The target is a DUF3006 domain-containing protein from Streptomyces.

Target sequence: MSPTLHHEYDVRVLAVRPWGLDVVLPDGAAGQIVNAKDPHWPDGDQEASVATVIRAVVLDDERDPVRLSALADDRAIARSLREGAAG

Starting nanobody, numbered sequentially along the chain: EVQLVESGGGVVQPGGSLRLSCAASGFTFSNYNMYWYRQAAGIERELIASIATGGETVYVDSVKGRFTISRDNSENTMYLQMNSLRAEDTGLYYCAADPTRFLVRSFDYWGQGTLVTVSS

Predicted starting complex, target first:
Amino acid sequence: MSPTLHHEYDVRVLAVRPWGLDVVLPDGAAGQIVNAKDPHWPDGDQEASVATVIRAVVLDDERDPVRLSALADDRAIARSLREGAAG
Amino acid sequence: EVQLVESGGGVVQPGGSLRLSCAASGFTFSNYNMYWYRQAAGIERELIASIATGGETVYVDSVKGRFTISRDNSENTMYLQMNSLRAEDTGLYYCAADPTRFLVRSFDYWGQGTLVTVSS
């Protein structure tokens, strides 16, 4: 199933880049989390997340790789938007 | 439409200073966090500094104390004051904008960048 805007996924971190994180979604789709959307940038240990799974929300499903955010606030706002649209 | 136009780059000697500008249009500038990236030859662009809508700033260690990001919301312009420049600061400098308040579909916009060359 293709990644869906404002939906959350458990993504695996493949690599740390100067701009952010390469990730993979559960269906094998490629994703990116730019540093501005990573709570560990710049002072946290981004390398410690490599090979781990983190929760992220899709911010742009029209790009390949798709763009996501790991920020808790972004995930909460996205959840509210999904619930409002369903209502 | 959204535009970001960088300017102020040039050739300087080590220890020199430059001030970069990022002129923004096509969106409500005061609602966006703003970012400076740089890209040296042979490596991917790196996020080096950010400034929040409320004015809080964040820097990577390699530029802390030497670079200062600022914004002027009345002029829709962000700045990067670069002091004590080093050869490793050579690269193409880009600005970027990203909405954080409204979680709209993200459209990363990049200009052509402004070139900074630090050489003797």

All structures and effects on binding described here were computed, not measured, and reflect how a structure prediction model judged the interface.

## Variant 1: R101N

The first swap replaced R101 in the binder's CDR3, which only grazed target I77, with asparagine. Predicted binding was essentially unchanged, so the starting design remained the parent, the design on which the next swap was made. N101 had no stable target contact, suggesting that the arginine's length and charge had added little.

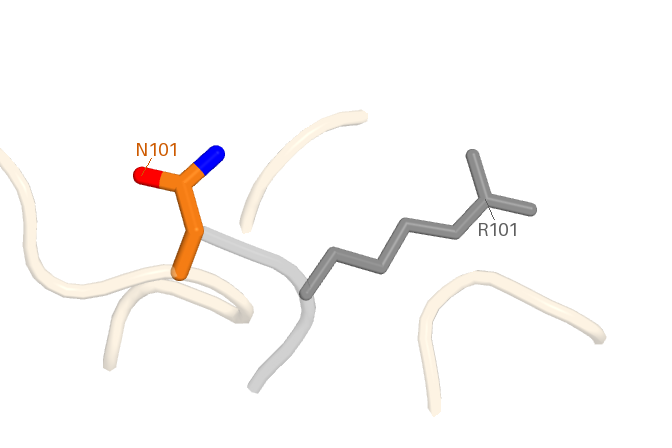
R101N is shown with the old side chain gray and the new one orange; target residues, blue in close-ups, are too distant to appear here. Each close-up shows one of several predicted models, with close polar atoms joined by dashes; the discussion ignores those that don't recur across predictions.

## Variant 2: R105N

R105 in CDR3 lay against target D60 and E62 and formed salt bridges with target D61 and E62. With asparagine in its place, predicted binding was weaker, and the swap was dropped. The model could not place this variant with confidence. A short, neutral amide probably could not replace a long, positive side chain among these acidic residues.

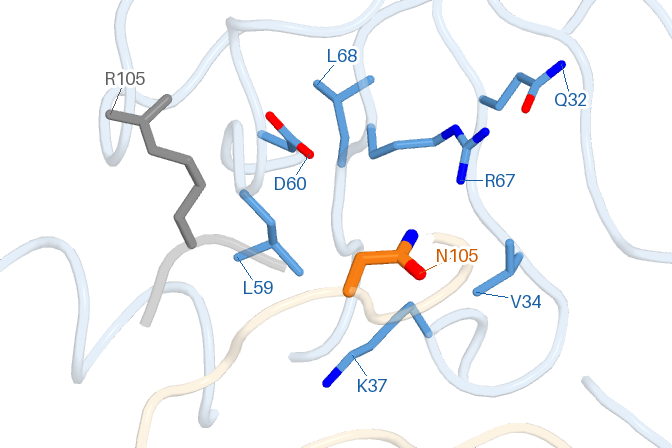
R105N is overlaid on the parent's pose, with target residues including K37, L59, D60 and R67.

## Variant 3: D98Q and L103M

Two CDR3 positions changed together. D98 had formed a salt bridge with target K37, while L103 had nestled among target L59, D74, I77, A78 and L81, its backbone hydrogen-bonded to target H6. The pair was predicted to diminish binding and was discarded. No reliable binding geometry emerged. Glutamine removed a charge and methionine added flexibility, so either could have been responsible.

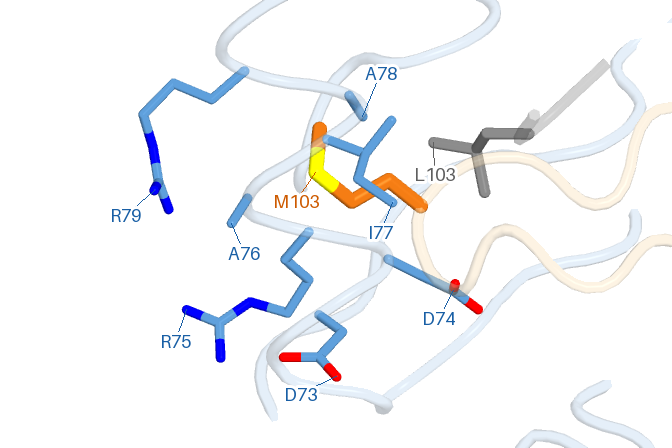
L103M is overlaid on the parent's pose near target D74, I77 and A78.

## Variant 4: V58Y

V58 in CDR2, which rested on target W41 and P42, became tyrosine. By the model, this variant was less likely to bind, and valine stayed. Its position on the target was uncertain, but a bulky, rigid ring may have been hard to fit against the target's tryptophan and proline.

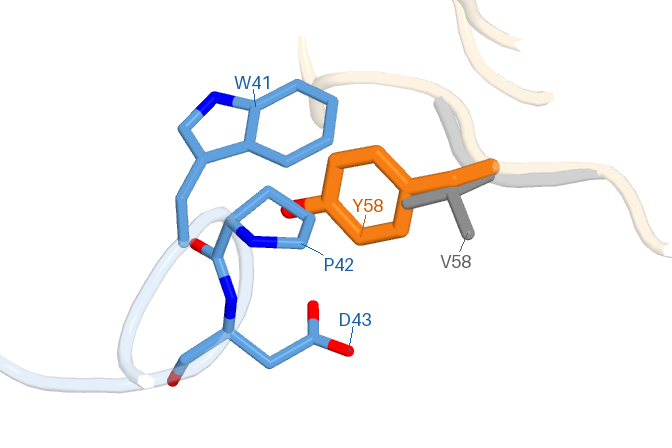
V58Y is overlaid on the parent's pose beside target W41, P42 and D43.

## Variant 5: D98Y and R105L

These swaps replaced binder D98, the partner of target K37, and binder R105, the partner of target D61 and E62. Predicted binding was reduced, and the parent stood. The model found no convincing arrangement for the complex. Neither tyrosine nor leucine can form a salt bridge, so lost charge pairing was a likely cause, although the two effects could not be separated.

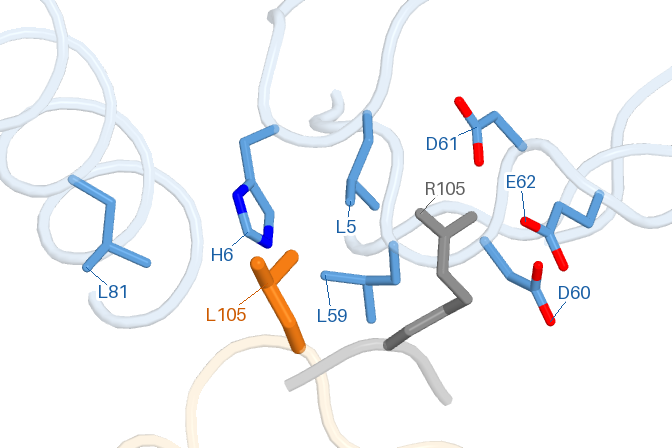
R105L is overlaid on the parent's pose near target L59, D60, D61 and E62.

## Variant 6: R101V

Binder R101, with its glancing contact to target I77, was next changed to valine. Predicted binding weakened, and the swap was rejected. The variant could not be positioned reliably. Since asparagine had been tolerated, charge loss was an unlikely explanation; valine's branching next to the backbone may instead have disturbed the loop.

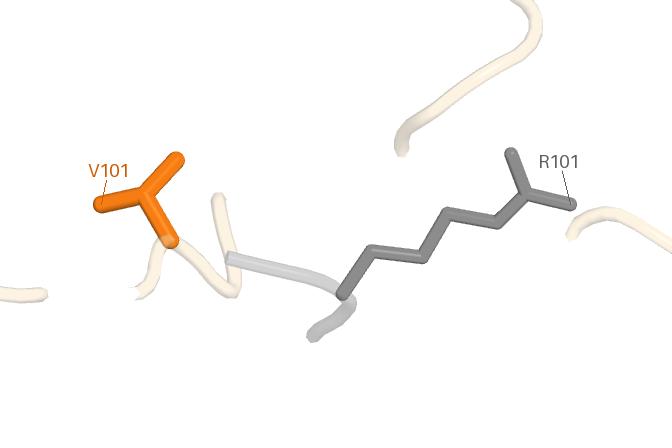
R101V is overlaid on the parent's pose, with no target residue near enough to draw.

## Variant 7: Y35I

Y35 in CDR1, which leaned on target A36, was swapped for isoleucine. The change was predicted to diminish binding, so tyrosine was retained. The model gave no trustworthy placement. Alanine protrudes very little from a surface, and the shorter isoleucine perhaps could not reach it as the ring had.

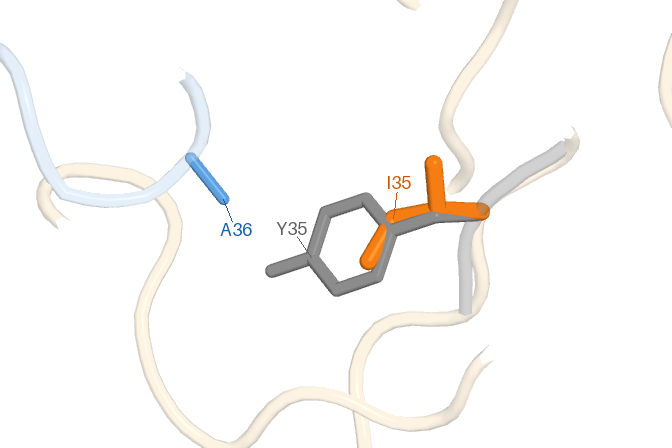
Y35I is overlaid on the parent's pose next to target A36.

## Variant 8: V58K

Lysine replaced binder V58 at its contact with target W41 and P42. Predicted binding was stronger, and this variant became the parent. K58 kept both contacts, and binder S50 now also met target W41. Lysine's slender, flexible hydrocarbon stem can lie along a ring, which may explain why it suited a site where tyrosine had not.

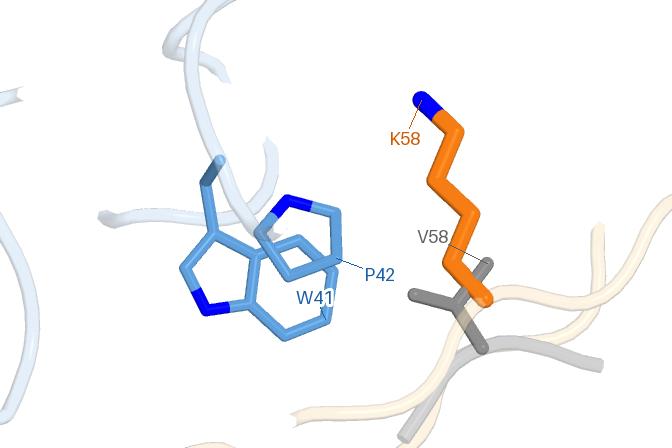
V58K is shown with target W41 and P42.

## Variant 9: L103W and D108G

In the new parent's CDR3, L103 touched target I77 and L81, and D108 formed salt bridges with target R63 and R67. Swapping them for tryptophan and glycine reduced predicted binding, and neither was kept. W103 sat against target D60 instead, binder R105 lost its packing there, and G108 had no lasting contact. The large ring may have displaced the loop while glycine removed a charged anchor.

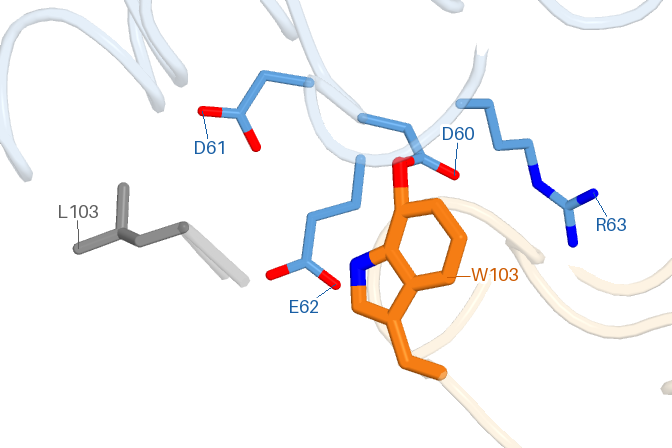
L103W is shown near target D60, D61, E62 and R63, with the parent overlaid on the variant's pose.

## Variant 10: S50A and F107Y

S50 in CDR2 touched target W41, whereas F107 in CDR3 had no consistent partner. With alanine and tyrosine in these places, predicted binding stayed about level, and the parent was retained. A50 still met target W41, so the serine hydroxyl seemed dispensable. Y107 reached target L59, but the added contact brought the pair no evident benefit.

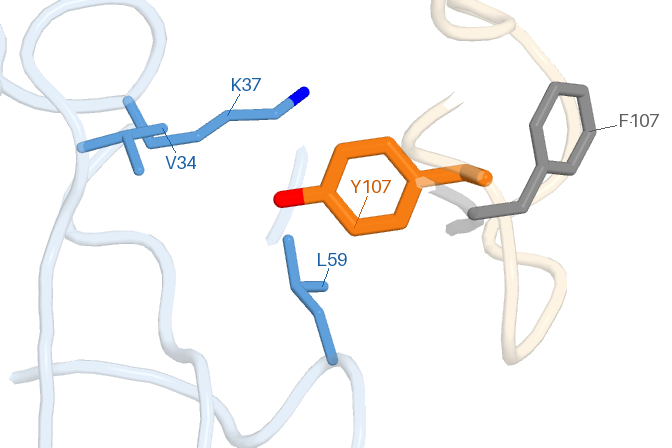
F107Y is shown near target V34, K37 and L59, with the parent overlaid on the variant's pose.

## Variant 11: R101K

This swap turned binder R101, still just brushing target I77, into lysine. The model rated the variant about as likely to bind as the parent, and it was not adopted. K101 made the same faint contact, as might be expected when one long, positive side chain replaces another at the edge of an interface.

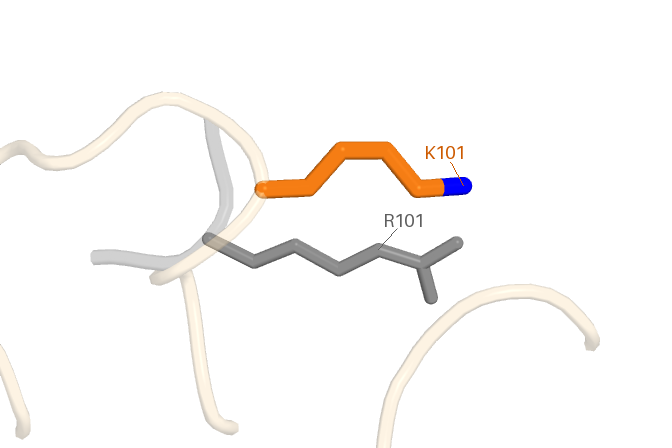
R101K is shown with no target residue in drawing range.

## Variant 12: K58V, S106G and F107L

Before these swaps, binder K58 lay on target W41 and P42, binder S106 hydrogen-bonded to target D60, and binder F107 lacked a regular contact. The combination was predicted to diminish binding and was set aside. Its placement was too uncertain to assign contacts. Undoing the favorable V58K swap probably contributed, and glycine may have loosened CDR3, but no single swap could be blamed.

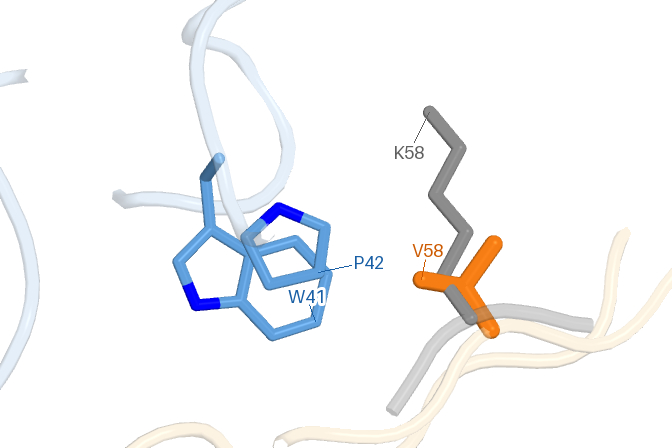
K58V is shown with target W41 and P42.

## Variant 13: S50T

Binder S50, next to target W41, gained a methyl group by becoming threonine. Predicted binding was about the same, so serine stayed. T50 still touched target W41, while binder R105 lost its packing against target D60. Together with the alanine variant, this suggested that position 50 accepted several small side chains.

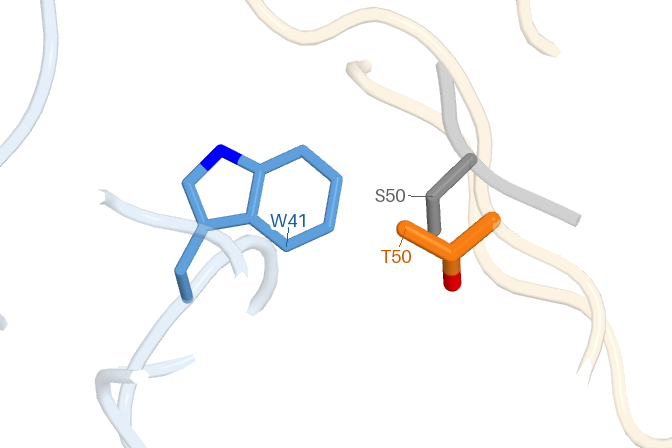
S50T is shown beside target W41.

## Variant 14: R101N

Asparagine again replaced binder R101 at its marginal contact with target I77, now in the parent carrying K58. This time predicted binding improved, and the swap was carried forward. N101 still had no stable partner, although framework residue E46 gained a contact with target P18. The local contacts did not explain the gain or why the result differed from variant 1.

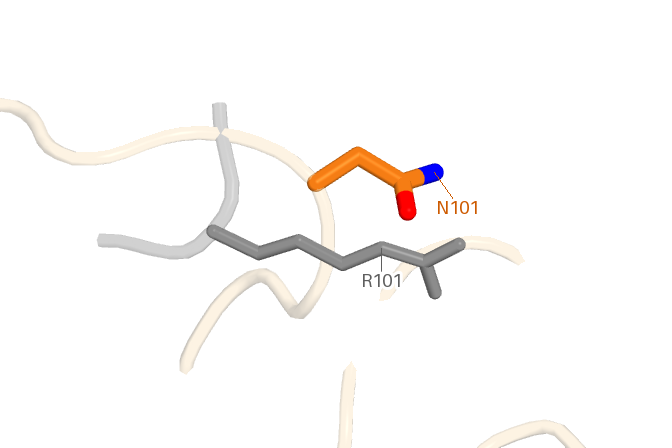
R101N is shown with no target residue close enough to include.

## Variant 15: P99G and L103Y

Within CDR3, P99 had no persistent target contact and L103 rested on target L81. Glycine and tyrosine at these positions gave weaker predicted binding, leaving the parent in place. G99 remained out of contact and Y103 still met target L81, but framework R45 lost its backbone hydrogen bond to target W19. A more flexible loop or the bulkier ring may have shifted how the binder sat.

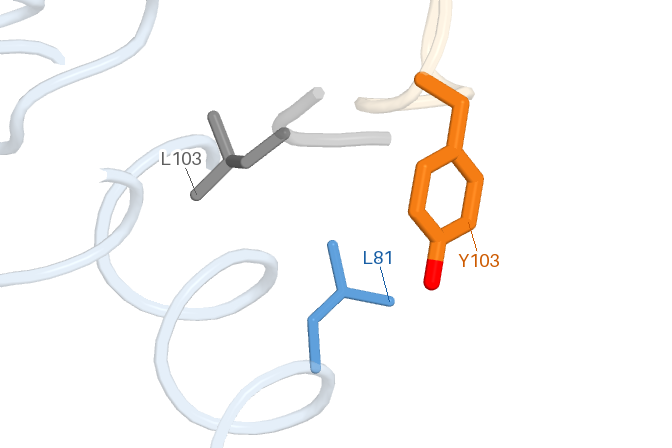
L103Y is shown beside target L81, with the parent overlaid on the variant's pose.

## Variant 16: T100A

T100 in CDR3, which only skimmed target I77, was trimmed to alanine. The swap was predicted to boost binding and entered the parent. A100 made no regular contact, and the backbone hydrogen bond between binder R45 and target W19 disappeared, so that bond was apparently not essential. The contacts offered no explanation for the gain; an effect on loop shape was one possibility.

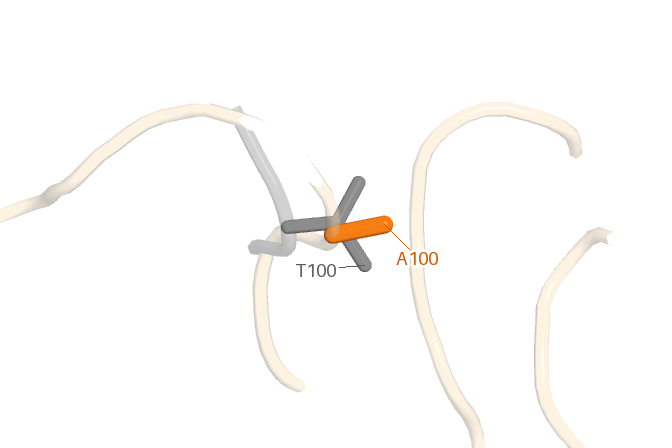
T100A is shown with no target residue near enough to draw.

## Variant 17: F107Y and D108W

Near the end of CDR3, F107 had no settled partner and D108 formed a salt bridge with target R63. With tyrosine and tryptophan there, predicted binding was stronger, and both swaps were kept.

Y107 lay against target D60 and hydrogen-bonded to target E62, while W108 covered target V34, A36 and R67. Elsewhere in the loop, F102 gained contacts with target H6, L59 and D74 as binder L103 let go of target L59, D74 and I77. The broad tryptophan ring and the new hydrogen bond plausibly outweighed the lost salt bridge, though neither swap was tested alone.

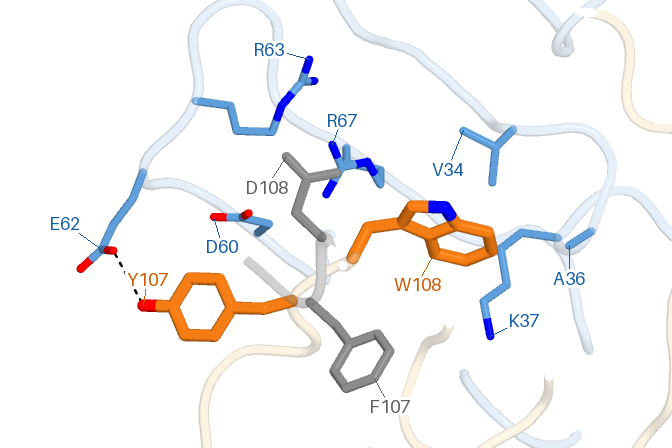
D108W and F107Y are shown with target residues including V34, A36, D60, E62 and R67.

## Variant 18: F102P

Proline replaced F102 in CDR3, whose ring now sat among target H6, L59, D74, I77, A78 and L81. Predicted binding was far weaker, and the parent was unchanged. P102 packed only against target I77 and made a backbone hydrogen bond to target H6, while binder V104 lost its own bond to that histidine. Binder L103 picked up target I77 and L81, and binder R105 regained target D60, but these contacts apparently could not make up for the missing ring.

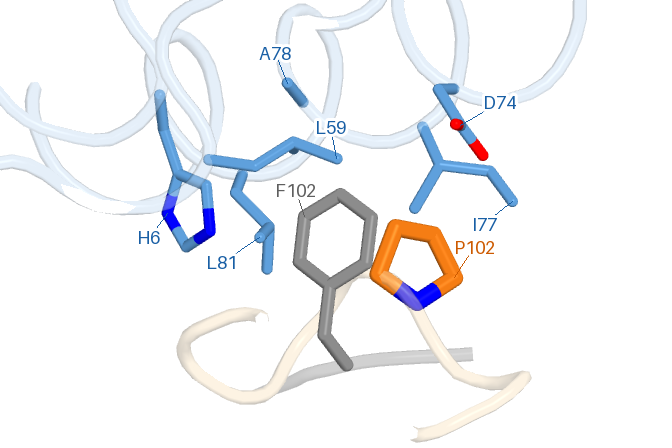
F102P is shown with target H6, L59, D74, I77, A78 and L81.

## Variant 19: D98E, F102P and L103A

Here F102P came with two other CDR3 swaps. In the parent, D98 paired with target K37, F102 filled the patch around target L59 and I77, and L103 lightly touched target H6 and L81. By the model, this variant was more likely to bind, and it became the parent.

E98 preserved the salt bridge. P102 met target D74 and I77 and made a backbone hydrogen bond to target H6, while A103 touched target L81. Binder R105 gained packing and a salt bridge with target D60 but left target L5. Binder Y107 lost its packing on target D60, and binder V104 its bond to target H6.

Since proline alone had fared so poorly, D98E, L103A or both must have changed its setting. Perhaps a smaller neighbor let the stiffened loop settle, or the longer glutamate held target K37 as the loop moved.

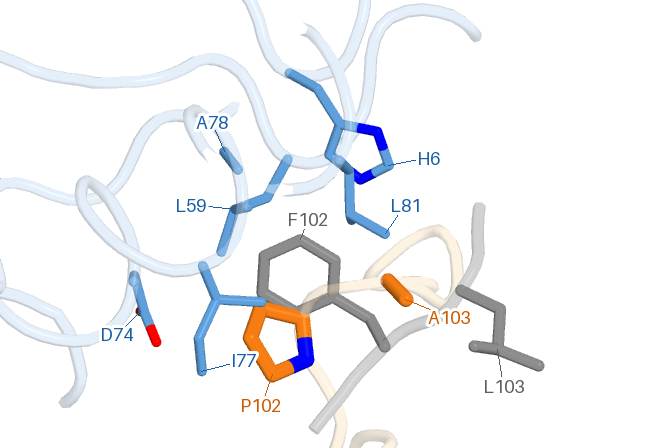
F102P and L103A are shown with target H6, L59, D74, I77, A78 and L81.

## The resulting design

Variant 19 was the best design overall, with far stronger predicted binding than the starting nanobody. It carried V58K, D98E, T100A, R101N, F102P, L103A, F107Y and D108W.

Final sequence: EVQLVESGGGVVQPGGSLRLSCAASGFTFSNYNMYWYRQAAGIERELIASIATGGETKYVDSVKGRFTISRDNSENTMYLQMNSLRAEDTGLYYCAAEPANPAVRSYWYWGQGTLVTVSS

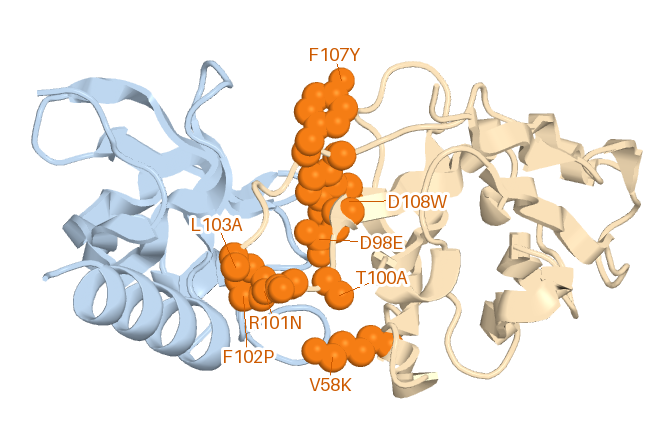
The final complex is shown with the target pale blue, the binder pale orange and the side chains that differ from the start as orange spheres.

## What the predictions favored

The predictions favored a CDR3 that matched the target's charges, with arginine at binder position 105 facing target D60, D61 and E62, and an acidic residue at 98 facing target K37. Every variant that removed either charge had weaker predicted binding, although position 98 was never changed alone. Binder Y107 and W108 were favored as a pair, with the tryptophan on target V34 and A36. Against the target helix bearing D74, I77 and L81, the model preferred compact P102 and A103 in the company of E98.

Outside CDR3, it favored tyrosine at binder position 35 against target A36 and lysine at 58 along target W41 and P42, and it accepted small residues at 50. The framework contributed too, with E44 at target R17, P18 and W19, L47 and V60 on target W41, and K64 paired with target D43, but these positions were not varied.

The choices to avoid, by these predictions, were isoleucine at binder position 35, tyrosine at 58, valine at 101 and proline at 102 on its own. Methionine and aromatic residues at 103, and glycines introduced into CDR3, also appeared only in variants with weaker predicted binding, though always alongside other swaps.